Interviewer: The target is L-rhamnose mutarotase from Thermoplasmata: MRYAFHLRLKEGSEEEYTRRHKNVWPEMLDLLKRAGIRNYSIFIDGTDVFGYWECDNPSATLSAINNSEINSKWQTFMSDIIITPPAERTGTGMDEVFYLP

The starting nanobody, numbered sequentially along its chain, is: EVQLVESGGGLVQPGGSLTLSCAASGFDLRFNPMAWYRQAPGKKRELVAGITQAGPTNYMDSVKGRFTISRDNAKNSVYLQMNSLRAEDTAVYYCATIYYFFWQWVTLGDEYNLWGQGTLVTVSS

The two are predicted to dock like this:
């Protein structure tokens, strides 16, 4: 599965978001790898954040991450700079309109 | 066997209140984010409210302040308190598993998420 997403940052949080992602906790990185996430990239333009990742077994990957205490700590750590989207803007991610293997 | 069973739907007048319940069996809600969805006739199913295993919640804008999602881990149950109901809230309401990571409420589609059978809420005078 290929998954793409969009987030908004609180105004003025752009550099802080970048700095935190240059210093992702080793335990968080290990979780993402063990869960089967591959080719994970995050792009930023102003307060807009776009991410992309791949995995072979999406329900197993996301269940492993959701059951992890380190993921809960990471989300709490990031809570001060991310705008929580309303429910109608969350869901399956972005539609893929082109793919070249 | 893993199941989600919704209850508490019914007919209510505008401005009224209902509490929806979702009982889970065969898995542990403490480790799984949960959500309420709704589907009105001829419309797509939409995410109404979500709750993480750690407690944070999210709501669609039109229900914010009127609806409250909650969980009771001892009863392995999730609830949706619906107040100040409007005709536009008329729908079949579904309880579902959902994923939450990197500040995203992720739905992988019907084949990857566990869904309940739904409970009908009708708001009519």
């Amino acid at each position: 599965m290929r998954y793409a997403f969009h987030l908004r940052l609180k105004e003025g949080s752009e550099e802080e978001y970048t700095r935190r992602h240059k210093n992702v906790w080793p335990e968080m990185l290990d979780l993402l790898k063990r869960a089967g996430i591959r080719n994970y990239s995050i792009f930023i333009d102003g307060t807009d954040v776009f991410g992309y990742w791949e995995c072979d077994n999406p329900s197993a990957t996301l269940s492993a991450i959701n059951n992890s205490e380190i993921n809960s700590k990471w989300q709490t750590f990031m809570s001060d700079i991310i705008i929580t989207p309303p429910a109608e803007r969350t869901g399956t991610g972005m539609d893929e309109v082109f793919y070249l293997p | 066997e893993v199941q989600l069973v919704e209850s508490g739907g019914g007919l209510v007048q505008p401005g009224g209140s209902l509490t929806l319940s979702c009982a889970a069996s065969g898995f542990d809600l403490r480790f799984n984010p949960m959500a309420w969805y709704r589907q009105a006739p001829g419309k797509k199913r939409e995410l109404v409210a979500g709750i993480t295993q750690a407690g944070p919640t999210n709501y669609m804008d039109s229900v914010k302040g009127r609806f409250t999602i909650s969980r009771d881990n001892a009863k392995n149950s999730v609830y949706l308190q619906m107040n100040s109901l409007r005709a536009e809230d008329t729908a079949v309401y579904y309880c579902a598993t959902i994923y939450y990571f990197f500040w995203q409420w992720v739905t992988l589609g019907d084949e990857y998420n566990l869904w309940g059978q739904g409970t009908l809420v009708t708001v009519s005078s």

Designer: Every structure here is modelled, and every effect on binding is a prediction rather than a measurement.

Interviewer: The first step changes binder Pro56 to Phe, in CDR2. The starting design has no reliable pose, so the proline's contacts are unknown. Is that a gain or a loss for binding?

Designer: A large predicted gain. The nanobody now docks with Phe56 against target Gln75, Thr76 and Ser79. The ring may supply useful surface, or removing proline may free the backbone. This variant becomes the template, the best design so far, on which the next substitutions are made and judged.

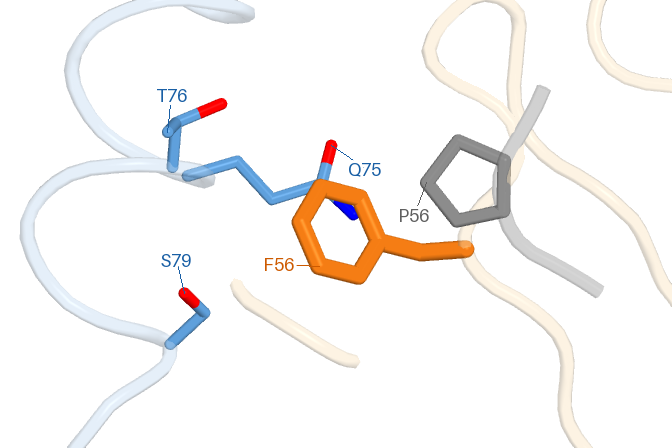
Pro56 to Phe, with the old side chain gray, the new one orange, and target Gln75, Thr76 and Ser79 blue. Only one of the repeated predictions is pictured each time, with dashes for its possible hydrogen bonds; the description keeps to bonds found in a majority of the models.

Interviewer: Next come Tyr100 to Arg and Gln104 to His, in the binder's CDR3. Tyr100 hydrogen-bonds to target Gln75 and, through its backbone, Asn66. Gln104 bonds to target Tyr3 and touches Phe5. Is this worth synthesizing for tighter binding?

Designer: No, it is predicted to bind far worse. Arg100 keeps only the backbone bond, while His104 lies against target Phe5 and Leu7. Losing both side-chain hydrogen bonds probably hurts, though neither substitution can be blamed alone.

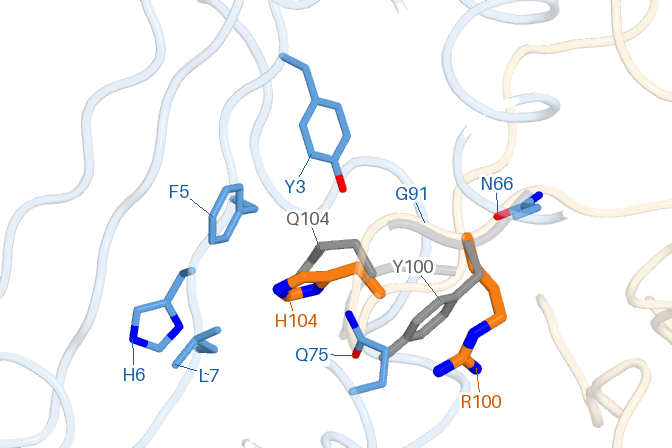
Tyr100 to Arg and Gln104 to His, near target Tyr3, Phe5, Leu7, Asn66 and Gln75.

Interviewer: Binder Ile98 grazes target Asn66, and binder Tyr99 rests on the target helix at Ser59, Leu62 and Ser63. Is Ile98 to Tyr with Tyr99 to Leu better, worse or the same?

Designer: Far worse in the prediction, with no dependable docking left. The pair may disturb the base of CDR3, but there are no new contacts to check that against.

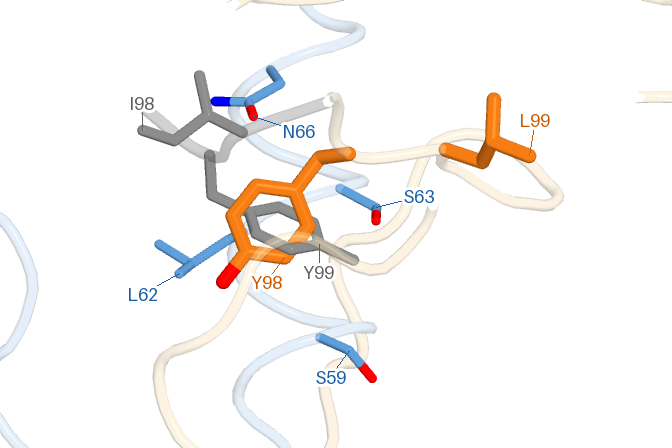
Ile98 to Tyr and Tyr99 to Leu, overlaid on the template's pose beside target Ser59, Leu62, Ser63 and Asn66.

Interviewer: Binder Trp103 sits among target Leu7, Gln75, Ser79, Ile82 and Thr84. Which way does affinity move with Trp103 to Leu?

Designer: Sharply downward, as modelled. Leucine reaches target Gln75, Met78 and Ile82, but no longer Leu7. It is hydrophobic too, yet probably too small to span the space between the target's strand and helix.

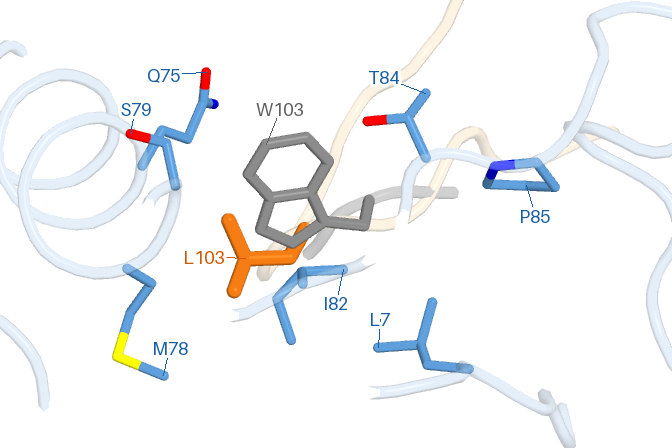
Trp103 to Leu, among target Leu7, Gln75, Met78 and Ile82.

Interviewer: Binder Phe102 touches target Met28, Tyr40 and Trp74. Would Phe102 to Glu make a stronger or weaker candidate?

Designer: Stronger, the prediction suggests, and Glu102 enters the template. It lies against target Phe5 and Tyr40 and hydrogen-bonds to that tyrosine. Even an aromatic pocket can offer a polar partner, and satisfying this one likely helps.

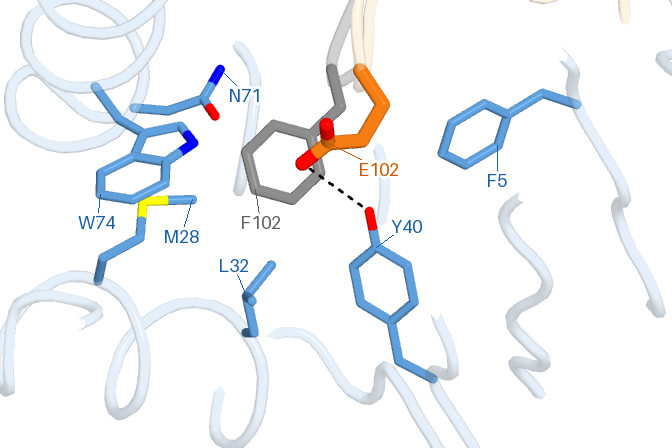
Phe102 to Glu, with target Phe5, Met28, Tyr40 and Trp74.

Interviewer: Binder Trp105 leans on target Ala87, while its backbone bonds to target Thr90 and Gly91. Is Trp105 to Gln a gain or a loss?

Designer: A large computed loss, and the binder no longer settles into a trustworthy pose. Glutamine could make the same backbone bonds, so I infer that the bulky ring helps hold this stretch against the target.

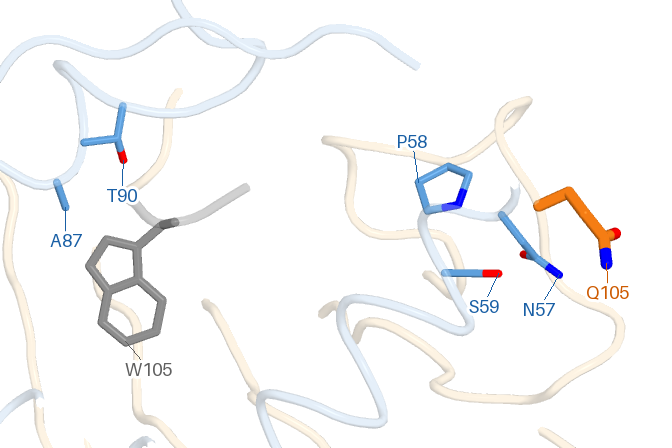
Trp105 to Gln, overlaid on the template's pose with target Pro58, Ala87 and Thr90.

Interviewer: In CDR2, binder Asn58 hydrogen-bonds to the backbone of target Pro85 and touches Ala87. Is Asn58 to Ile worth making?

Designer: No, it is expected to bind worse. Isoleucine meets target Pro86 and Ala87, but its side chain cannot donate a hydrogen bond. The nonpolar contact apparently fails to repay that loss.

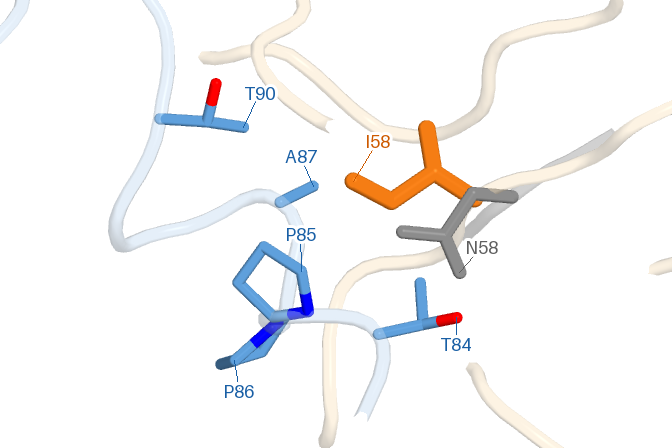
Asn58 to Ile, beside target Pro85, Pro86 and Ala87.

Interviewer: Now the binder takes Glu102 to Trp and Trp103 to Val. Glu102 engages target Phe5 and Tyr40, and Trp103 currently touches target Leu7, Gln75, Met78, Ile82 and Pro85. How does this compare with the template?

Designer: It is predicted to be far worse, and the pose shifts. Trp102 still bonds to target Tyr40 and reaches hydrophobic residues including Leu32 and Trp53, but Val103 touches only target Phe5. Moving the large ring along by one position may leave its old site underfilled, although this step cannot separate the substitutions.

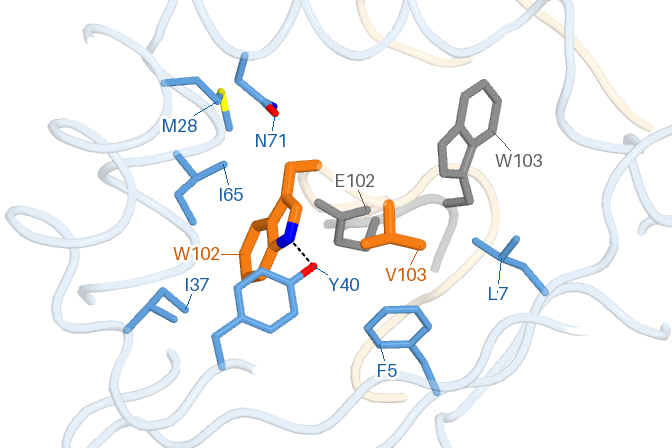
Glu102 to Trp and Trp103 to Val, with target Phe5, Leu7, Met28 and Tyr40.

Interviewer: Binder Gln104 lies against target Tyr3, Phe5 and Thr90. Where does affinity go with Gln104 to Trp?

Designer: Steeply down, by the prediction. Tryptophan finds no lasting contact, the binder shifts, and its Trp105 loses the backbone bond to target Gly91. There is probably too little room for so large a ring.

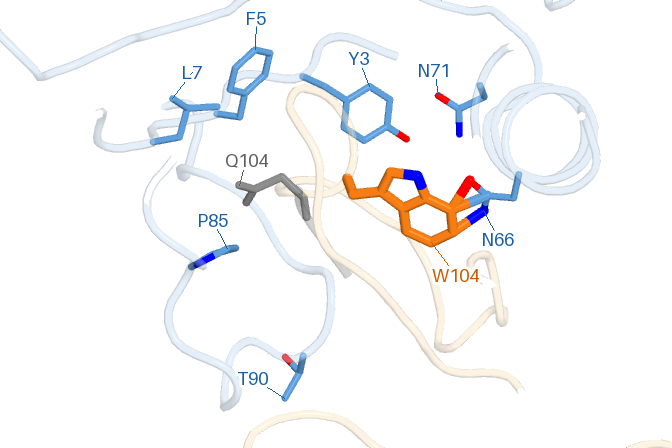
Gln104 to Trp, near target Tyr3, Phe5 and Thr90.

Interviewer: Take binder Trp103 to Phe with Trp105 to Gln. The first tryptophan spans target Leu7 and Ile82, and the second sits by target Ala87, Thr90 and Gly91. A stronger or weaker candidate?

Designer: Much weaker in the model, with no credible pose. Trp105 to Gln does that by itself, so we learn little about phenylalanine at 103.

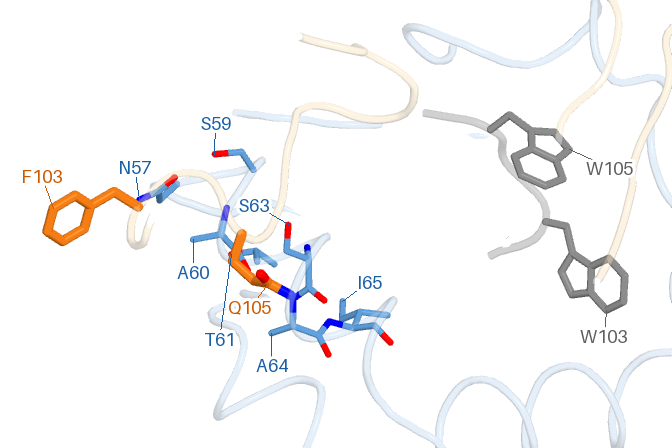
Trp103 to Phe and Trp105 to Gln, overlaid on the template's pose with target Asn57, Ser59, Ser63 and Ile65.

Interviewer: Binder Phe101 is surrounded by target Leu32, Ile37, Tyr40, Trp53, Leu62 and Ile65. Does binding gain or lose with Phe101 to Val?

Designer: It is predicted to lose heavily. Valine retains only target Trp53 and Leu62. A short, branched side chain likely leaves much of this hydrophobic pocket empty.

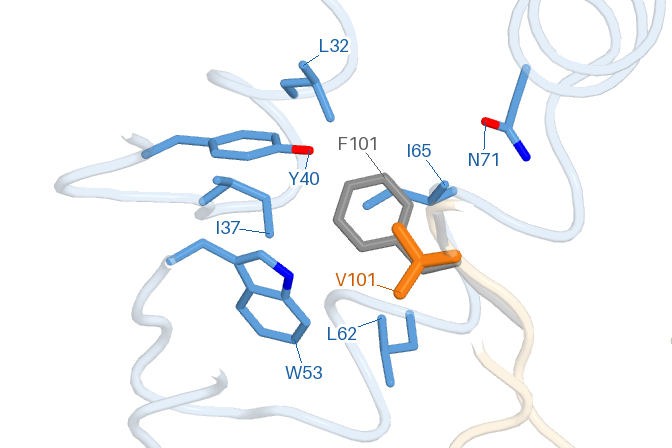
Phe101 to Val, among target Leu32, Ile37, Tyr40, Trp53, Leu62 and Ile65.

Interviewer: Back to binder Trp103, between target Leu7, Met78, Ile82 and their neighbours. Would Trp103 to Gly merit synthesis?

Designer: No, expect far weaker binding. Glycine only brushes target Leu7 and Pro85, and binder Gln53 loses its bond to target Asn67. As with leucine, lost bulk is the likely cause, and glycine may also loosen the loop.

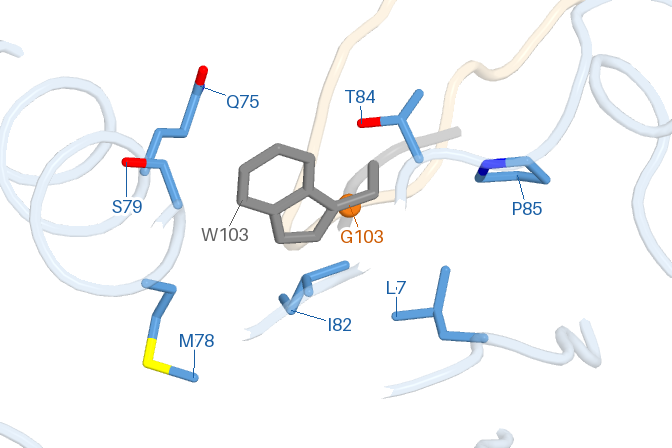
Trp103 to Gly, with target Leu7, Met78, Ile82 and Pro85.

Interviewer: In CDR1, binder Phe31 touches target Asn67. Is Phe31 to Tyr better, worse or the same?

Designer: About the same, as computed, so the template keeps Phe31. Tyrosine makes the same contact, and its hydroxyl appears to find no partner on the target.

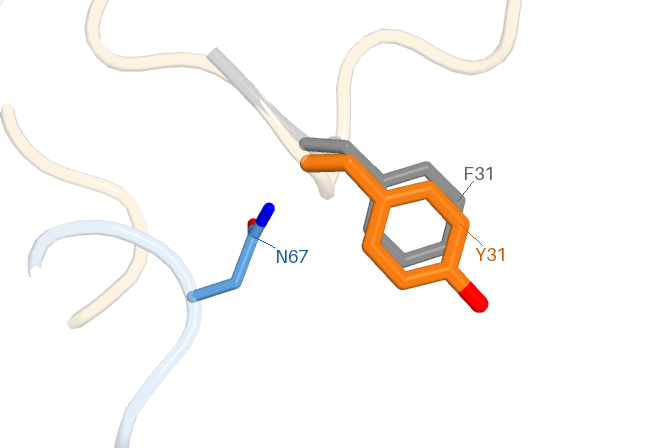
Phe31 to Tyr, beside target Asn67.

Interviewer: Binder Glu102 touches target Phe5 and hydrogen-bonds to Tyr40. Which direction does affinity take with Glu102 to Leu?

Designer: Far downward, in the prediction. Leucine touches both residues but cannot make the bond, and binder Phe101 loses contact with target Tyr40. Since the two side chains are similar in size, this points to glutamate's polar tip as the useful part.

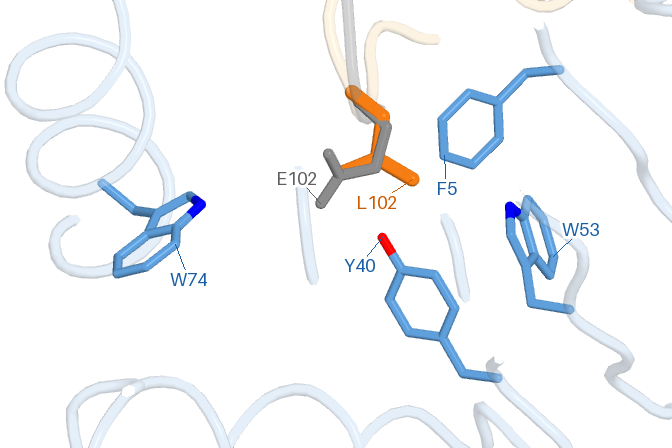
Glu102 to Leu, with target Phe5, Tyr40, Trp53 and Trp74.

Interviewer: Binder Val106 contacts target Tyr3 and Leu62, and binder Thr107 pairs backbone to backbone with target Gly91. Do Val106 to Ile and Thr107 to Phe together make a stronger or weaker candidate?

Designer: A stronger one by prediction, and both join the template. Ile106 keeps the same partners, while Phe107 loses the backbone bond and only skims target Gly91 and Thr92. Isoleucine may fit more snugly, but the contacts don't explain the gain or show which substitution provides it.

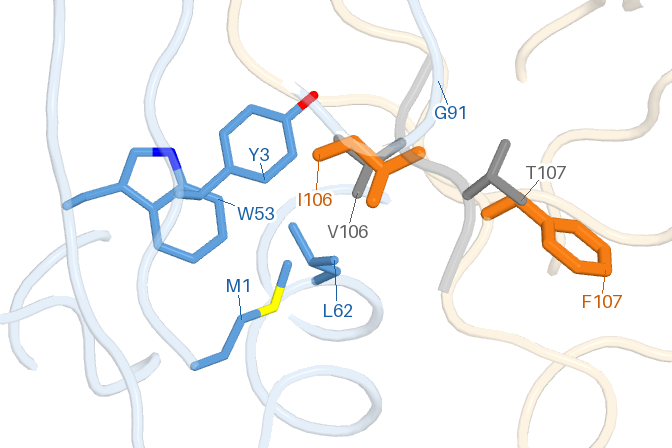
Val106 to Ile and Thr107 to Phe, near target Tyr3, Leu62 and Gly91.

Interviewer: Binder Asn58 still bonds to the backbone of target Pro85 and touches Ala87. Would Asn58 to Pro be a gain or a loss?

Designer: A large predicted loss. Proline makes only glancing contact with target Thr84, Pro85 and Ala87, and the bonds to target Asn67 and Gln75 disappear elsewhere. Like isoleucine, it cannot replace asparagine's hydrogen bond, and it may also distort the binder's backbone.

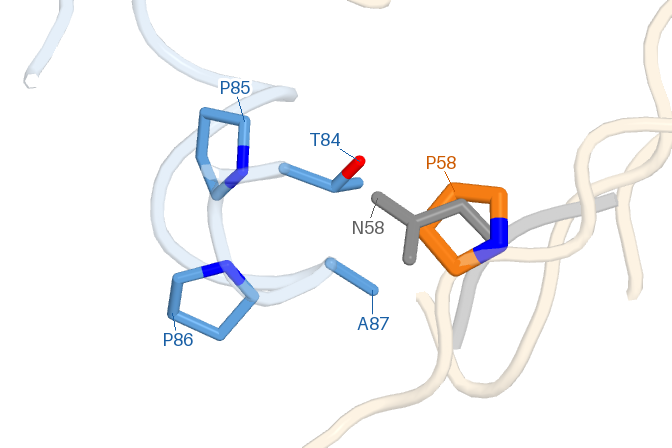
Asn58 to Pro, beside target Thr84, Pro85, Pro86 and Ala87.

Interviewer: Glu102 to Phe restores the binder's starting residue where glutamate meets target Phe5 and Tyr40. Is that worth synthesizing?

Designer: No, its modelled binding is worse. The ring touches target Met28 and Trp74 instead, and the bond to Tyr40 is gone. That again suggests the polar contact is worth more than aromatic packing here.

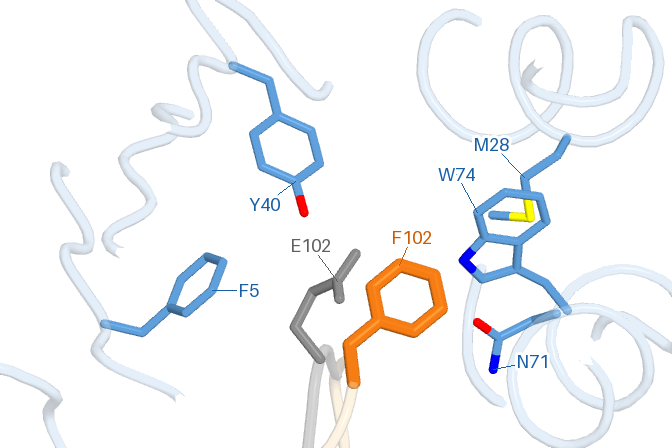
Glu102 to Phe, with target Phe5, Met28, Tyr40 and Trp74.

Interviewer: Binder Phe31 now only grazes target Asn67. Is Phe31 to Pro better than the template, worse or the same?

Designer: Predicted to be about the same, so the template stands. Proline lightly brushes target Asn66 and Asn67. Together with the tyrosine result, this suggests a tolerant position at the rim of the interface.

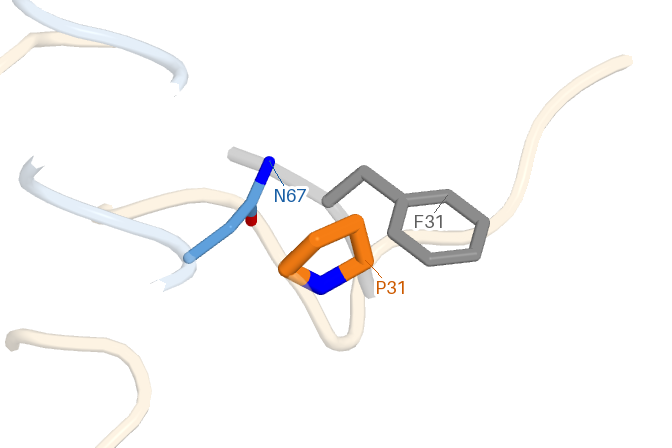
Phe31 to Pro, beside target Asn67.

Interviewer: Which design comes out best overall?

Designer: The one carrying Pro56 to Phe, Phe102 to Glu, Val106 to Ile and Thr107 to Phe. It has a confidently modelled interface and is predicted to bind far better than the start: EVQLVESGGGLVQPGGSLTLSCAASGFDLRFNPMAWYRQAPGKKRELVAGITQAGFTNYMDSVKGRFTISRDNAKNSVYLQMNSLRAEDTAVYYCATIYYFEWQWIFLGDEYNLWGQGTLVTVSS

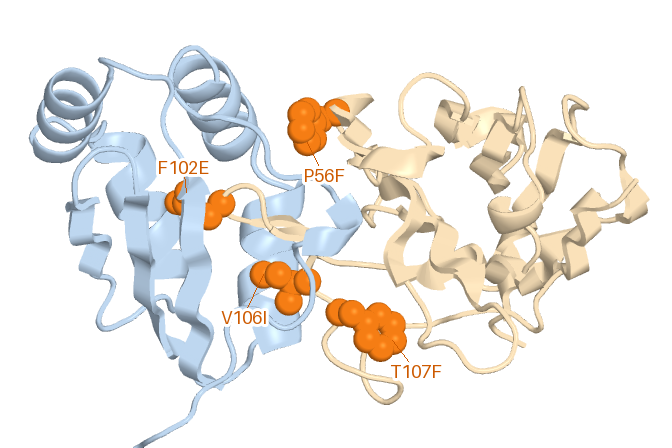
The final complex, with the target pale blue, the binder pale orange, and side chains that differ from the start as orange spheres.

Interviewer: What does this target want from a binder?

Designer: The predictions favor a CDR3 that combines large rings with well-placed polar groups. Binder Phe101 fills the pocket around target Trp53, Trp103 spans target Leu7 and Ile82, and Trp105 rests on target Ala87. Between them, the favored residues are Glu102, bonding to target Tyr40, and the slender Gln104. Binder Tyr99 and Tyr100 meet the target's helices, though they are only changed in paired substitutions. Likewise, Ile106 and Phe107 are supported only as a pair.

In the binder's CDR2, the predictions favor Asn58, which bonds to the target backbone, and phenylalanine over proline at 56, although that ring is not among the final interface's main contacts. Position 31 accepts both alternatives tried. They argue against shrinking the rings at 101, 103 and 105, crowding 104, or putting nonpolar side chains at 58 and 102.